The target is the bacterial preprotein translocase subunit SecB.

Target sequence: MKIQLKGWRVKDLVLTSKQENSFSESNDNKFQLSFGHALDPDNPQEFIIGFKIELNEAMFSIALEMAFVFETDSKIDENFKDSSFLKINAPAIAFPYIRAYISNLTLQSGYDSIILPSINFVSLNEKNK

Starting nanobody, numbered sequentially: EVQLVESGGGLVQPGGSLRLSCAASGVTSNAYIRGWFRQAPGKGREFVATHFSNPFSSRTNYADSVKGRFTISRDNAGNSVYLQMNSLRAEDTAVYYCLFEGLYYFSGSDEYDYWGQGTQVTVSS

Structure prediction before any mutation:
């Protein structure tokens, strides 16, 4: 089975500036990621990967949700729900687009540009077993 | 905490119309599936309508018994789902429940099914 990214959109975005009193030592957990899937029962060759990102920097915070639509070359079946396509391959294809979005957003918002770290989705999937 | 509240039910004569509303609080505004189910007295819960959305388009699906008479819609923010019911019949008498489904996250229990308390629709002369 082959998967192809068909497109994506920002579903929700909040960028909030911070005052100086939240500047130093405000938060050790600067970057949080969660992701999941949605299946369309009426279109068995399409699925969604959704990401929620929280980025907490000294001068600003971002809460972002992006949704990515993927197409398959064969019909999705019951076994697909547990497949590496949902848990590893599709998230790994989508994440560079999120990294680029955050980099452009932070730069264009007048902050230092932020480049999100690399993510090992194989390791993330093993933590969820 | 997520809560769904249905409203707009009531007593109506055959051939009449009602518009049901379901308002969500919390994070369900990002749900991908919004729907309506109904339960008539002495019967099981039956599918009425769903609205599925992806980033580029949406799809609606209706039970055969309500096609052409009922229309599902939602607000732009996705916090509410509506059911416009026209040409009502006695067999449409039921408690109507709304349903919101979100993403199935890959941490722990990943199904997000939220149901409302229901609103009564009675079609009788």

All structures and changes in binding described here are computed predictions, not measurements.

## Candidate 1

The first mutation is Y32M, in CDR1. The starting nanobody is the parent, and it has no reliable docking position, so Y32 has no assignable contacts. Predicted affinity is lower. The methionine variant cannot be placed either, leaving the drop unexplained.

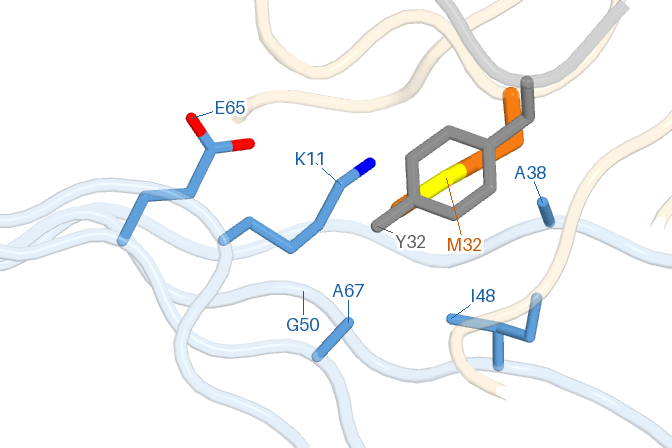
Y32M near target K11, A38 and I48, with the old side chain gray, the new one orange and target residues blue. Throughout, dashed lines are the polar contacts of just the one model drawn; the description keeps to bonds found in a majority of the models.

## Candidate 2

N30D+Y105E adds negative charges to CDR1 and CDR3 of the same parent. The pair is computed to be unfavorable. No dependable interface emerges to show why.

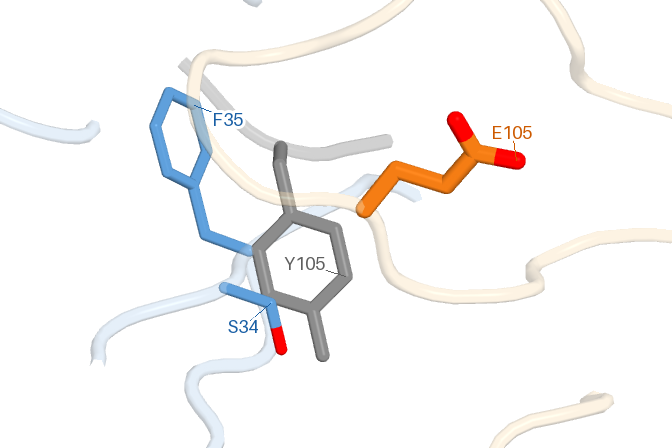
Y105E near target S34 and F35, with the old binder laid onto the new pose.

## Candidate 3

Y105E now comes alone, replacing an aromatic ring with a carboxylate. It underperforms in silico. The binding mode remains uncertain, but glutamate here is a liability even without N30D.

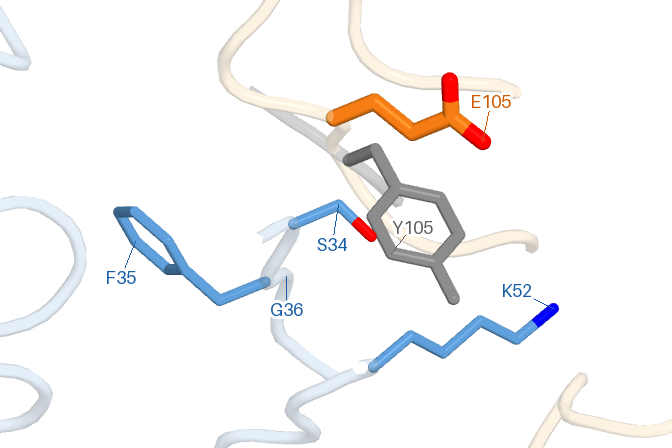
Y105E beside target S34, F35, G36 and K52.

## Candidate 4

F56Y adds a hydroxyl to a CDR2 ring whose partners are undefined. Predicted affinity is lower, and there is no trustworthy geometry to explain it.

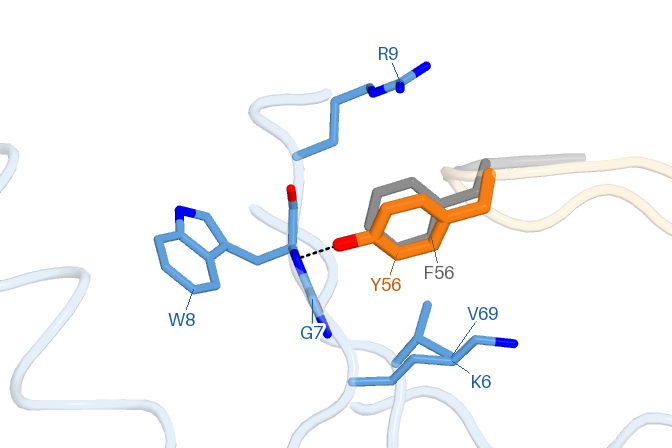
F56Y near target G7, W8, R9 and V69.

## Candidate 5

R59L+Y105W removes a positive charge from CDR2 and enlarges an aromatic side chain in CDR3. The combination is computed to be unfavorable, so the starting sequence remains the parent. Docking is still unresolved, and neither mutation can be blamed individually.

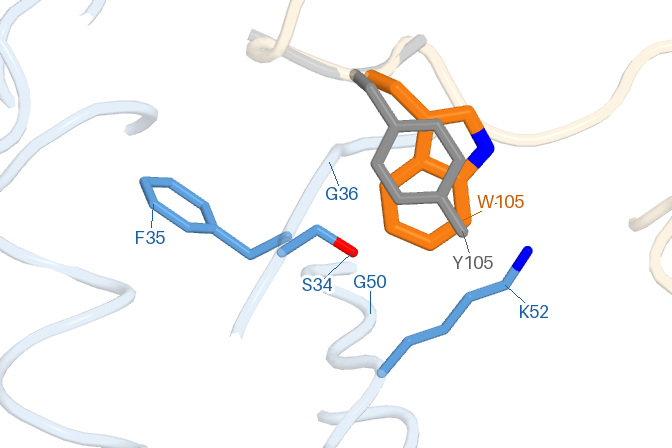
Y105W near target S34, F35 and K52.

## Candidate 6

Y105W+S107G pairs the same tryptophan with a nearby glycine. This candidate outperforms the start in silico and becomes the parent.

A defined interface now appears. Binder W105 lies against target S34, F35 and K52, while G107 grazes target N128. The broad indole may supply packing surface, and glycine may let the loop settle. Since Y105W also occurs in the unfavorable candidate 5, the accompanying mutation evidently matters.

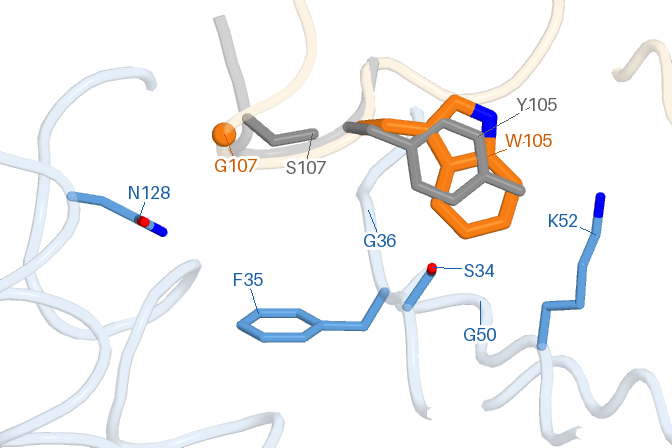
Y105W+S107G with target S34, F35, K52 and N128.

## Candidate 7

F52R+R59K alters two CDR2 residues. In the parent, F52 rests on target D40, while R59 forms salt bridges with target D40 and E46 and touches N43. Predicted affinity is much lower.

The nanobody loses its defined placement. Extra positive charge sounds suitable for an acidic patch, but shape may matter more: the phenyl ring is gone, and lysine cannot reproduce arginine's hydrogen-bond geometry.

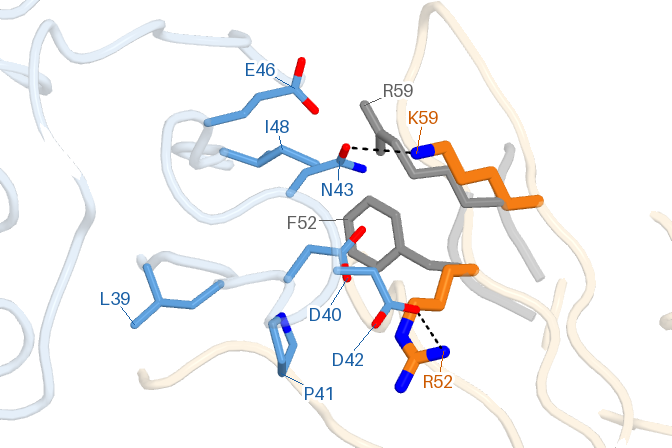
F52R+R59K around target D40, N43 and E46.

## Candidate 8

Next is Y32G+F56Y. Binder Y32 hydrogen-bonds to target K11 and contacts A38 and I48; binder F56 sits against target G7, W8, R9 and V69. The pair is computed to be strongly unfavorable.

No reliable complex remains. Glycine removes both the ring and the hydroxyl, a plausible cost, but F56Y is also unfavorable alone in candidate 4, so both may contribute.

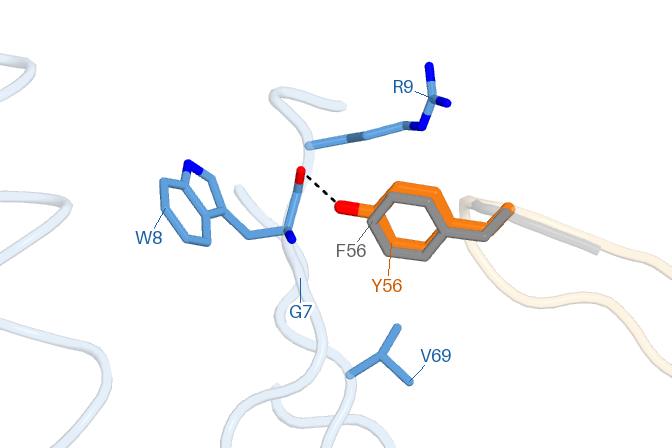
F56Y beside target G7, W8, R9 and V69.

## Candidate 9

F52N+F56I replaces two CDR2 rings, the first touching target D40 and the second target G7, W8, R9 and V69. It underperforms the parent in silico. The binding orientation becomes uncertain, perhaps because a small amide and a branched aliphatic chain cannot cover the same surface as two flat rings.

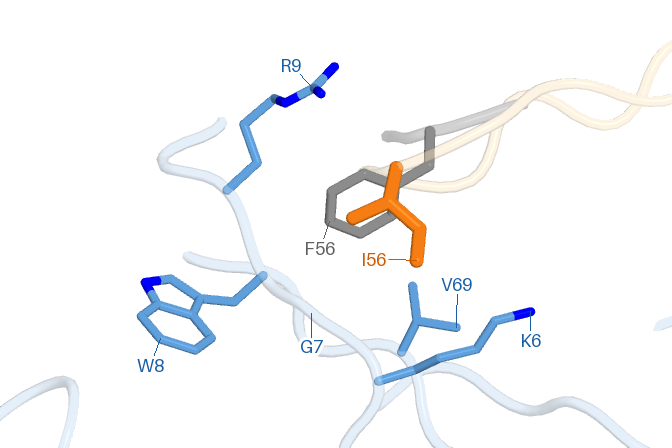
F56I near target G7, W8, R9 and V69.

## Candidate 10

F106Y adds a hydroxyl in CDR3. The parent's F106 makes a backbone-to-backbone hydrogen bond with target F35 and contacts F35, G36, H37, L86 and K87. Predicted affinity is higher, and the mutation is carried forward.

Y106 keeps the backbone bond and most of the packing, apart from target L86, and adds a hydrogen bond to target H37. Binder W105 also picks up target G50 and F51. The likely benefit is a new polar bond with the ring preserved, along with better seating of its neighbor.

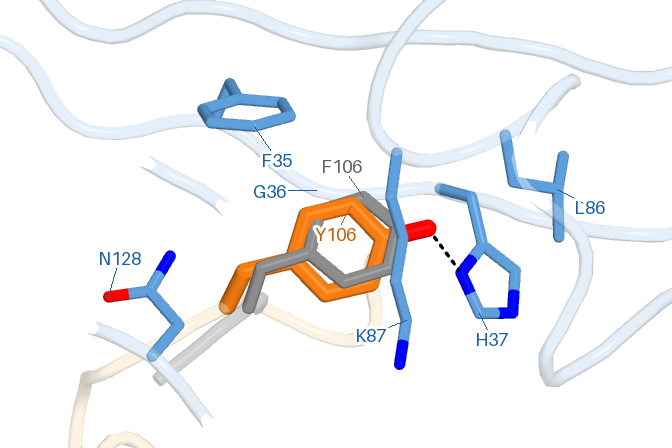
F106Y among target F35, G36, H37 and K87.

## Candidate 11

In F52R+G102F, the outgoing F52 lies against target L39 and D40, while G102 only brushes target H37. The pair is computed to be unfavorable.

R52 does form a salt bridge with target D40, but F102 finds no stable partner. Binder T28 and N30 gain contacts, whereas Y32 loses its hydrogen bond to target K11 and its contact with A38, and binder N54 leaves target I48. The new salt bridge apparently cannot pay for the rearrangement, which either mutation could cause.

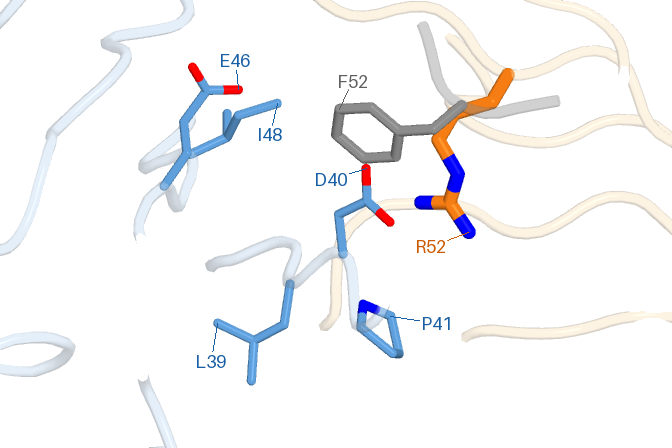
F52R beside target L39, D40 and E46.

## Candidate 12

F56N+L103Y changes two packing residues: F56, on target G7, W8, R9 and V69, and L103, on target H37, A38 and G50. It underperforms by a wide margin in silico. The complex is no longer well defined. Asparagine probably gives up nonpolar surface, and tyrosine may be too bulky at 103, though the effects cannot be separated.

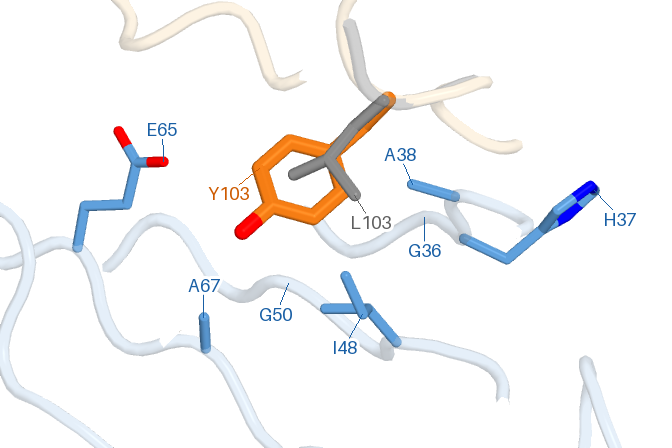
L103Y near target H37, A38 and G50.

## Candidate 13

P55A+Y104G involves two residues with backbone hydrogen bonds. Binder P55 bonds to and rests on target R9, and Y104 does the same with target H37. Predicted affinity is far lower.

The nanobody cannot be placed with confidence. Both replacements could still make backbone bonds, so the likely costs are lost packing and extra flexibility in loops that need to hold those bonds in position.

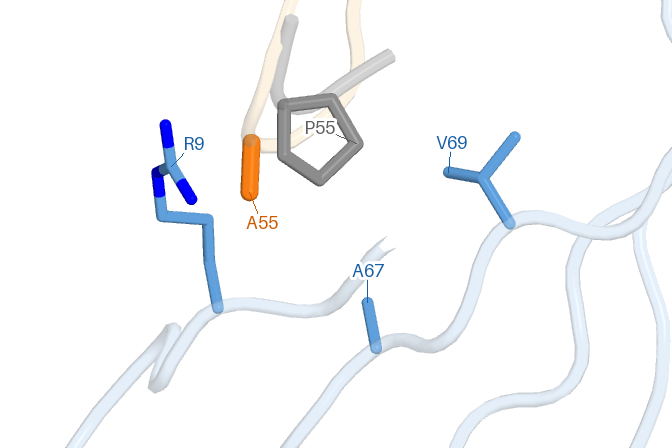
P55A near target R9, A67 and V69.

## Candidate 14

N54S+W105Y shrinks two side chains. Binder N54 hydrogen-bonds to target E46 and touches I48 and V69, while W105 spans target S34, F35, G50, F51 and K52. Predicted affinity is essentially unchanged, and the parent stays.

S54 only skims target I48, and Y105 retains target S34, F35 and K52. The lost contacts may be dispensable, or the two mutations may offset each other.

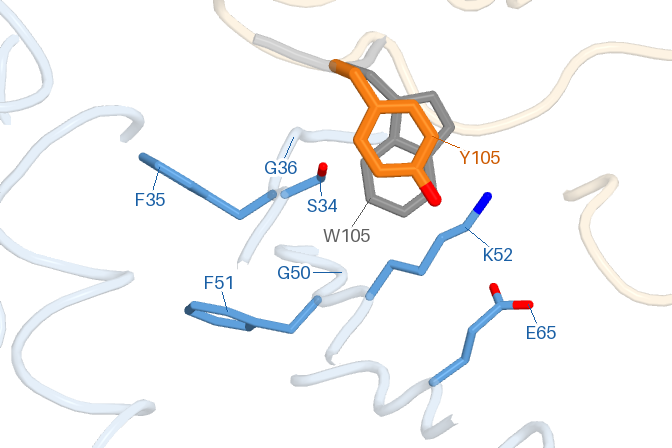
W105Y with target S34, F35, G50, F51 and K52.

## Candidate 15

N54S+L103M again removes the asparagine bonded to target E46, this time along with the leucine on target H37, A38 and G50. The pair is computed to be favorable, and both mutations enter the parent.

S54 has just a light contact with target I48. M103 keeps leucine's partners and adds target G36. Binder P55 also gains target K11, and F56 gains target I48 and A67. Flexible methionine may follow the strand surface better, while the smaller serine may let CDR2 settle closer.

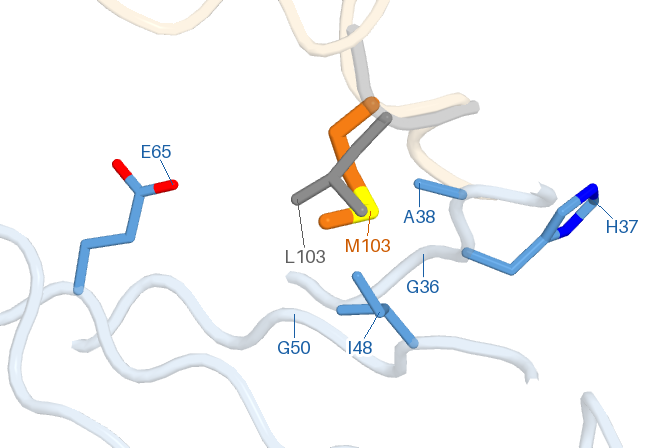
L103M among target G36, H37, A38 and G50.

## Candidate 16

S57Y+E101R changes two little-engaged positions: S57 grazes target E46, and E101 has no persistent partner. The candidate outperforms the parent in silico and replaces it.

Y57 lies against target D40 and hydrogen-bonds to D40 and N43. Binder Y106 gains target N128, while R59 loses target N43 and M103 loses target A38. Tyrosine's reach into this polar loop is the most visible explanation. R101 makes no lasting target contact, but its charge reversal could still contribute.

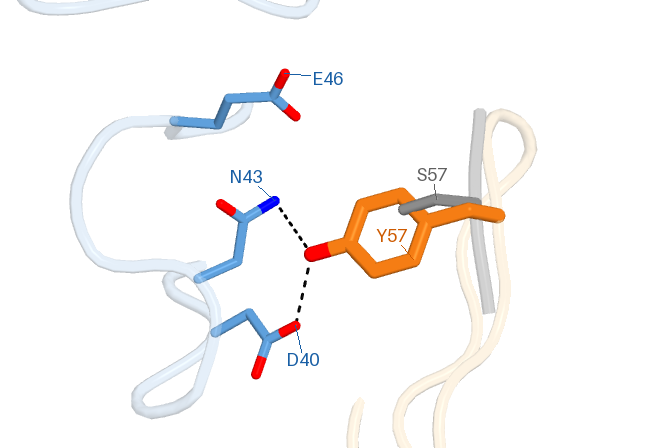
S57Y beside target D40, N43 and E46.

## Candidate 17

M103L+Y106F restores two starting residues. In the parent, M103 touches target G36, H37 and G50, and Y106 hydrogen-bonds to target H37 amid broad packing. Predicted affinity is lower.

L103 keeps methionine's partners and adds target A38. F106 retains the backbone bond to target F35 but leaves G36, H37 and L86 for L124 and N125. Binder W105 loses target G50 and F51, and Y32 loses its bond to target K11. Together with candidate 10, this suggests that the hydroxyl helps position CDR3.

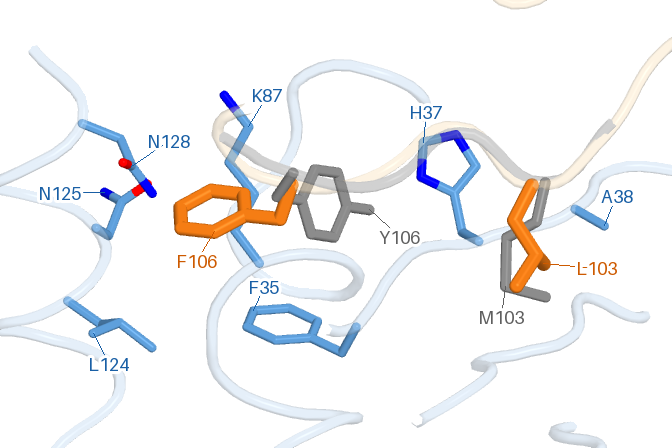
M103L+Y106F with target F35, H37, A38, L124 and N125.

## Candidate 18

I33L+D110E makes two conservative swaps. Binder I33 lightly touches target L39 and P41, and D110 has no consistent contact. The pair is computed to be neutral and is not kept.

L33 rests on target P41, binder F52 adds target L39 and I48, and E110 remains unengaged. This extra packing seems to count for little.

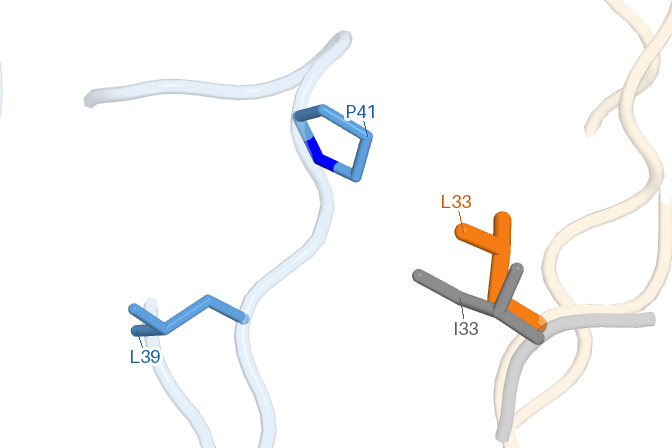
I33L near target L39 and P41.

## What the predictions favor

The best design is candidate 16, carrying N54S+S57Y+E101R+L103M+Y105W+F106Y+S107G. Its predicted affinity is far higher than the start's, and its interface is confidently modelled.

Final sequence: EVQLVESGGGLVQPGGSLRLSCAASGVTSNAYIRGWFRQAPGKGREFVATHFSSPFYSRTNYADSVKGRFTISRDNAGNSVYLQMNSLRAEDTAVYYCLFRGMYWYGGSDEYDYWGQGTQVTVSS

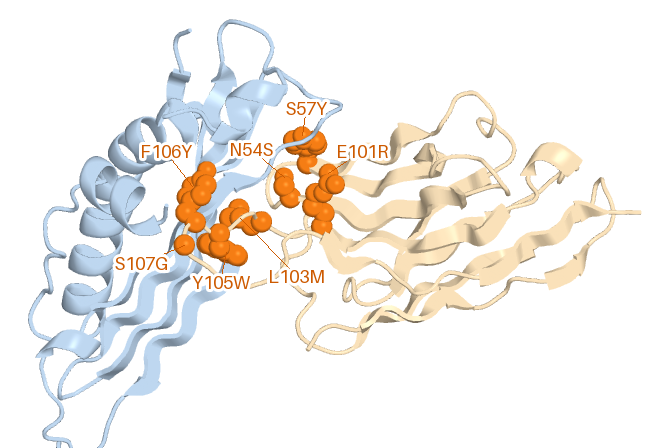
The final complex, with SecB pale blue, the nanobody pale orange and side chains that differ from the start as orange spheres.

The predictions favor a CDR3 that pairs with SecB's S34–A38 strand, with backbone hydrogen bonds from binder Y104 to target H37 and from binder Y106 to target F35. Aromatic side chains suit positions 104 to 106. Tyrosine at 106 has the cleanest support, from a single mutation. Position 105 accommodates tryptophan or tyrosine, and 103 suits an aliphatic chain such as methionine. Glycine at 107 is supported only together with W105.

Outside CDR3, the favored binder keeps P55 on target R9 and K11, F56 on the patch around target W8, I48 and V69, and Y32 bonded to target K11. The acidic target loop from D40 to N43 is met by the rings of binder F52 and Y57, with R59 and framework N61 at target D42.

The mutations to avoid are glutamate at 105, tyrosine at 56 and methionine at 32, each unfavorable alone in the starting nanobody. With less certainty, because they come in pairs, the predictions also disfavor polar or charged replacements for F52, replacing R59, a bulky ring at 102 or 103, and trimming Y32, P55, F56 or Y104.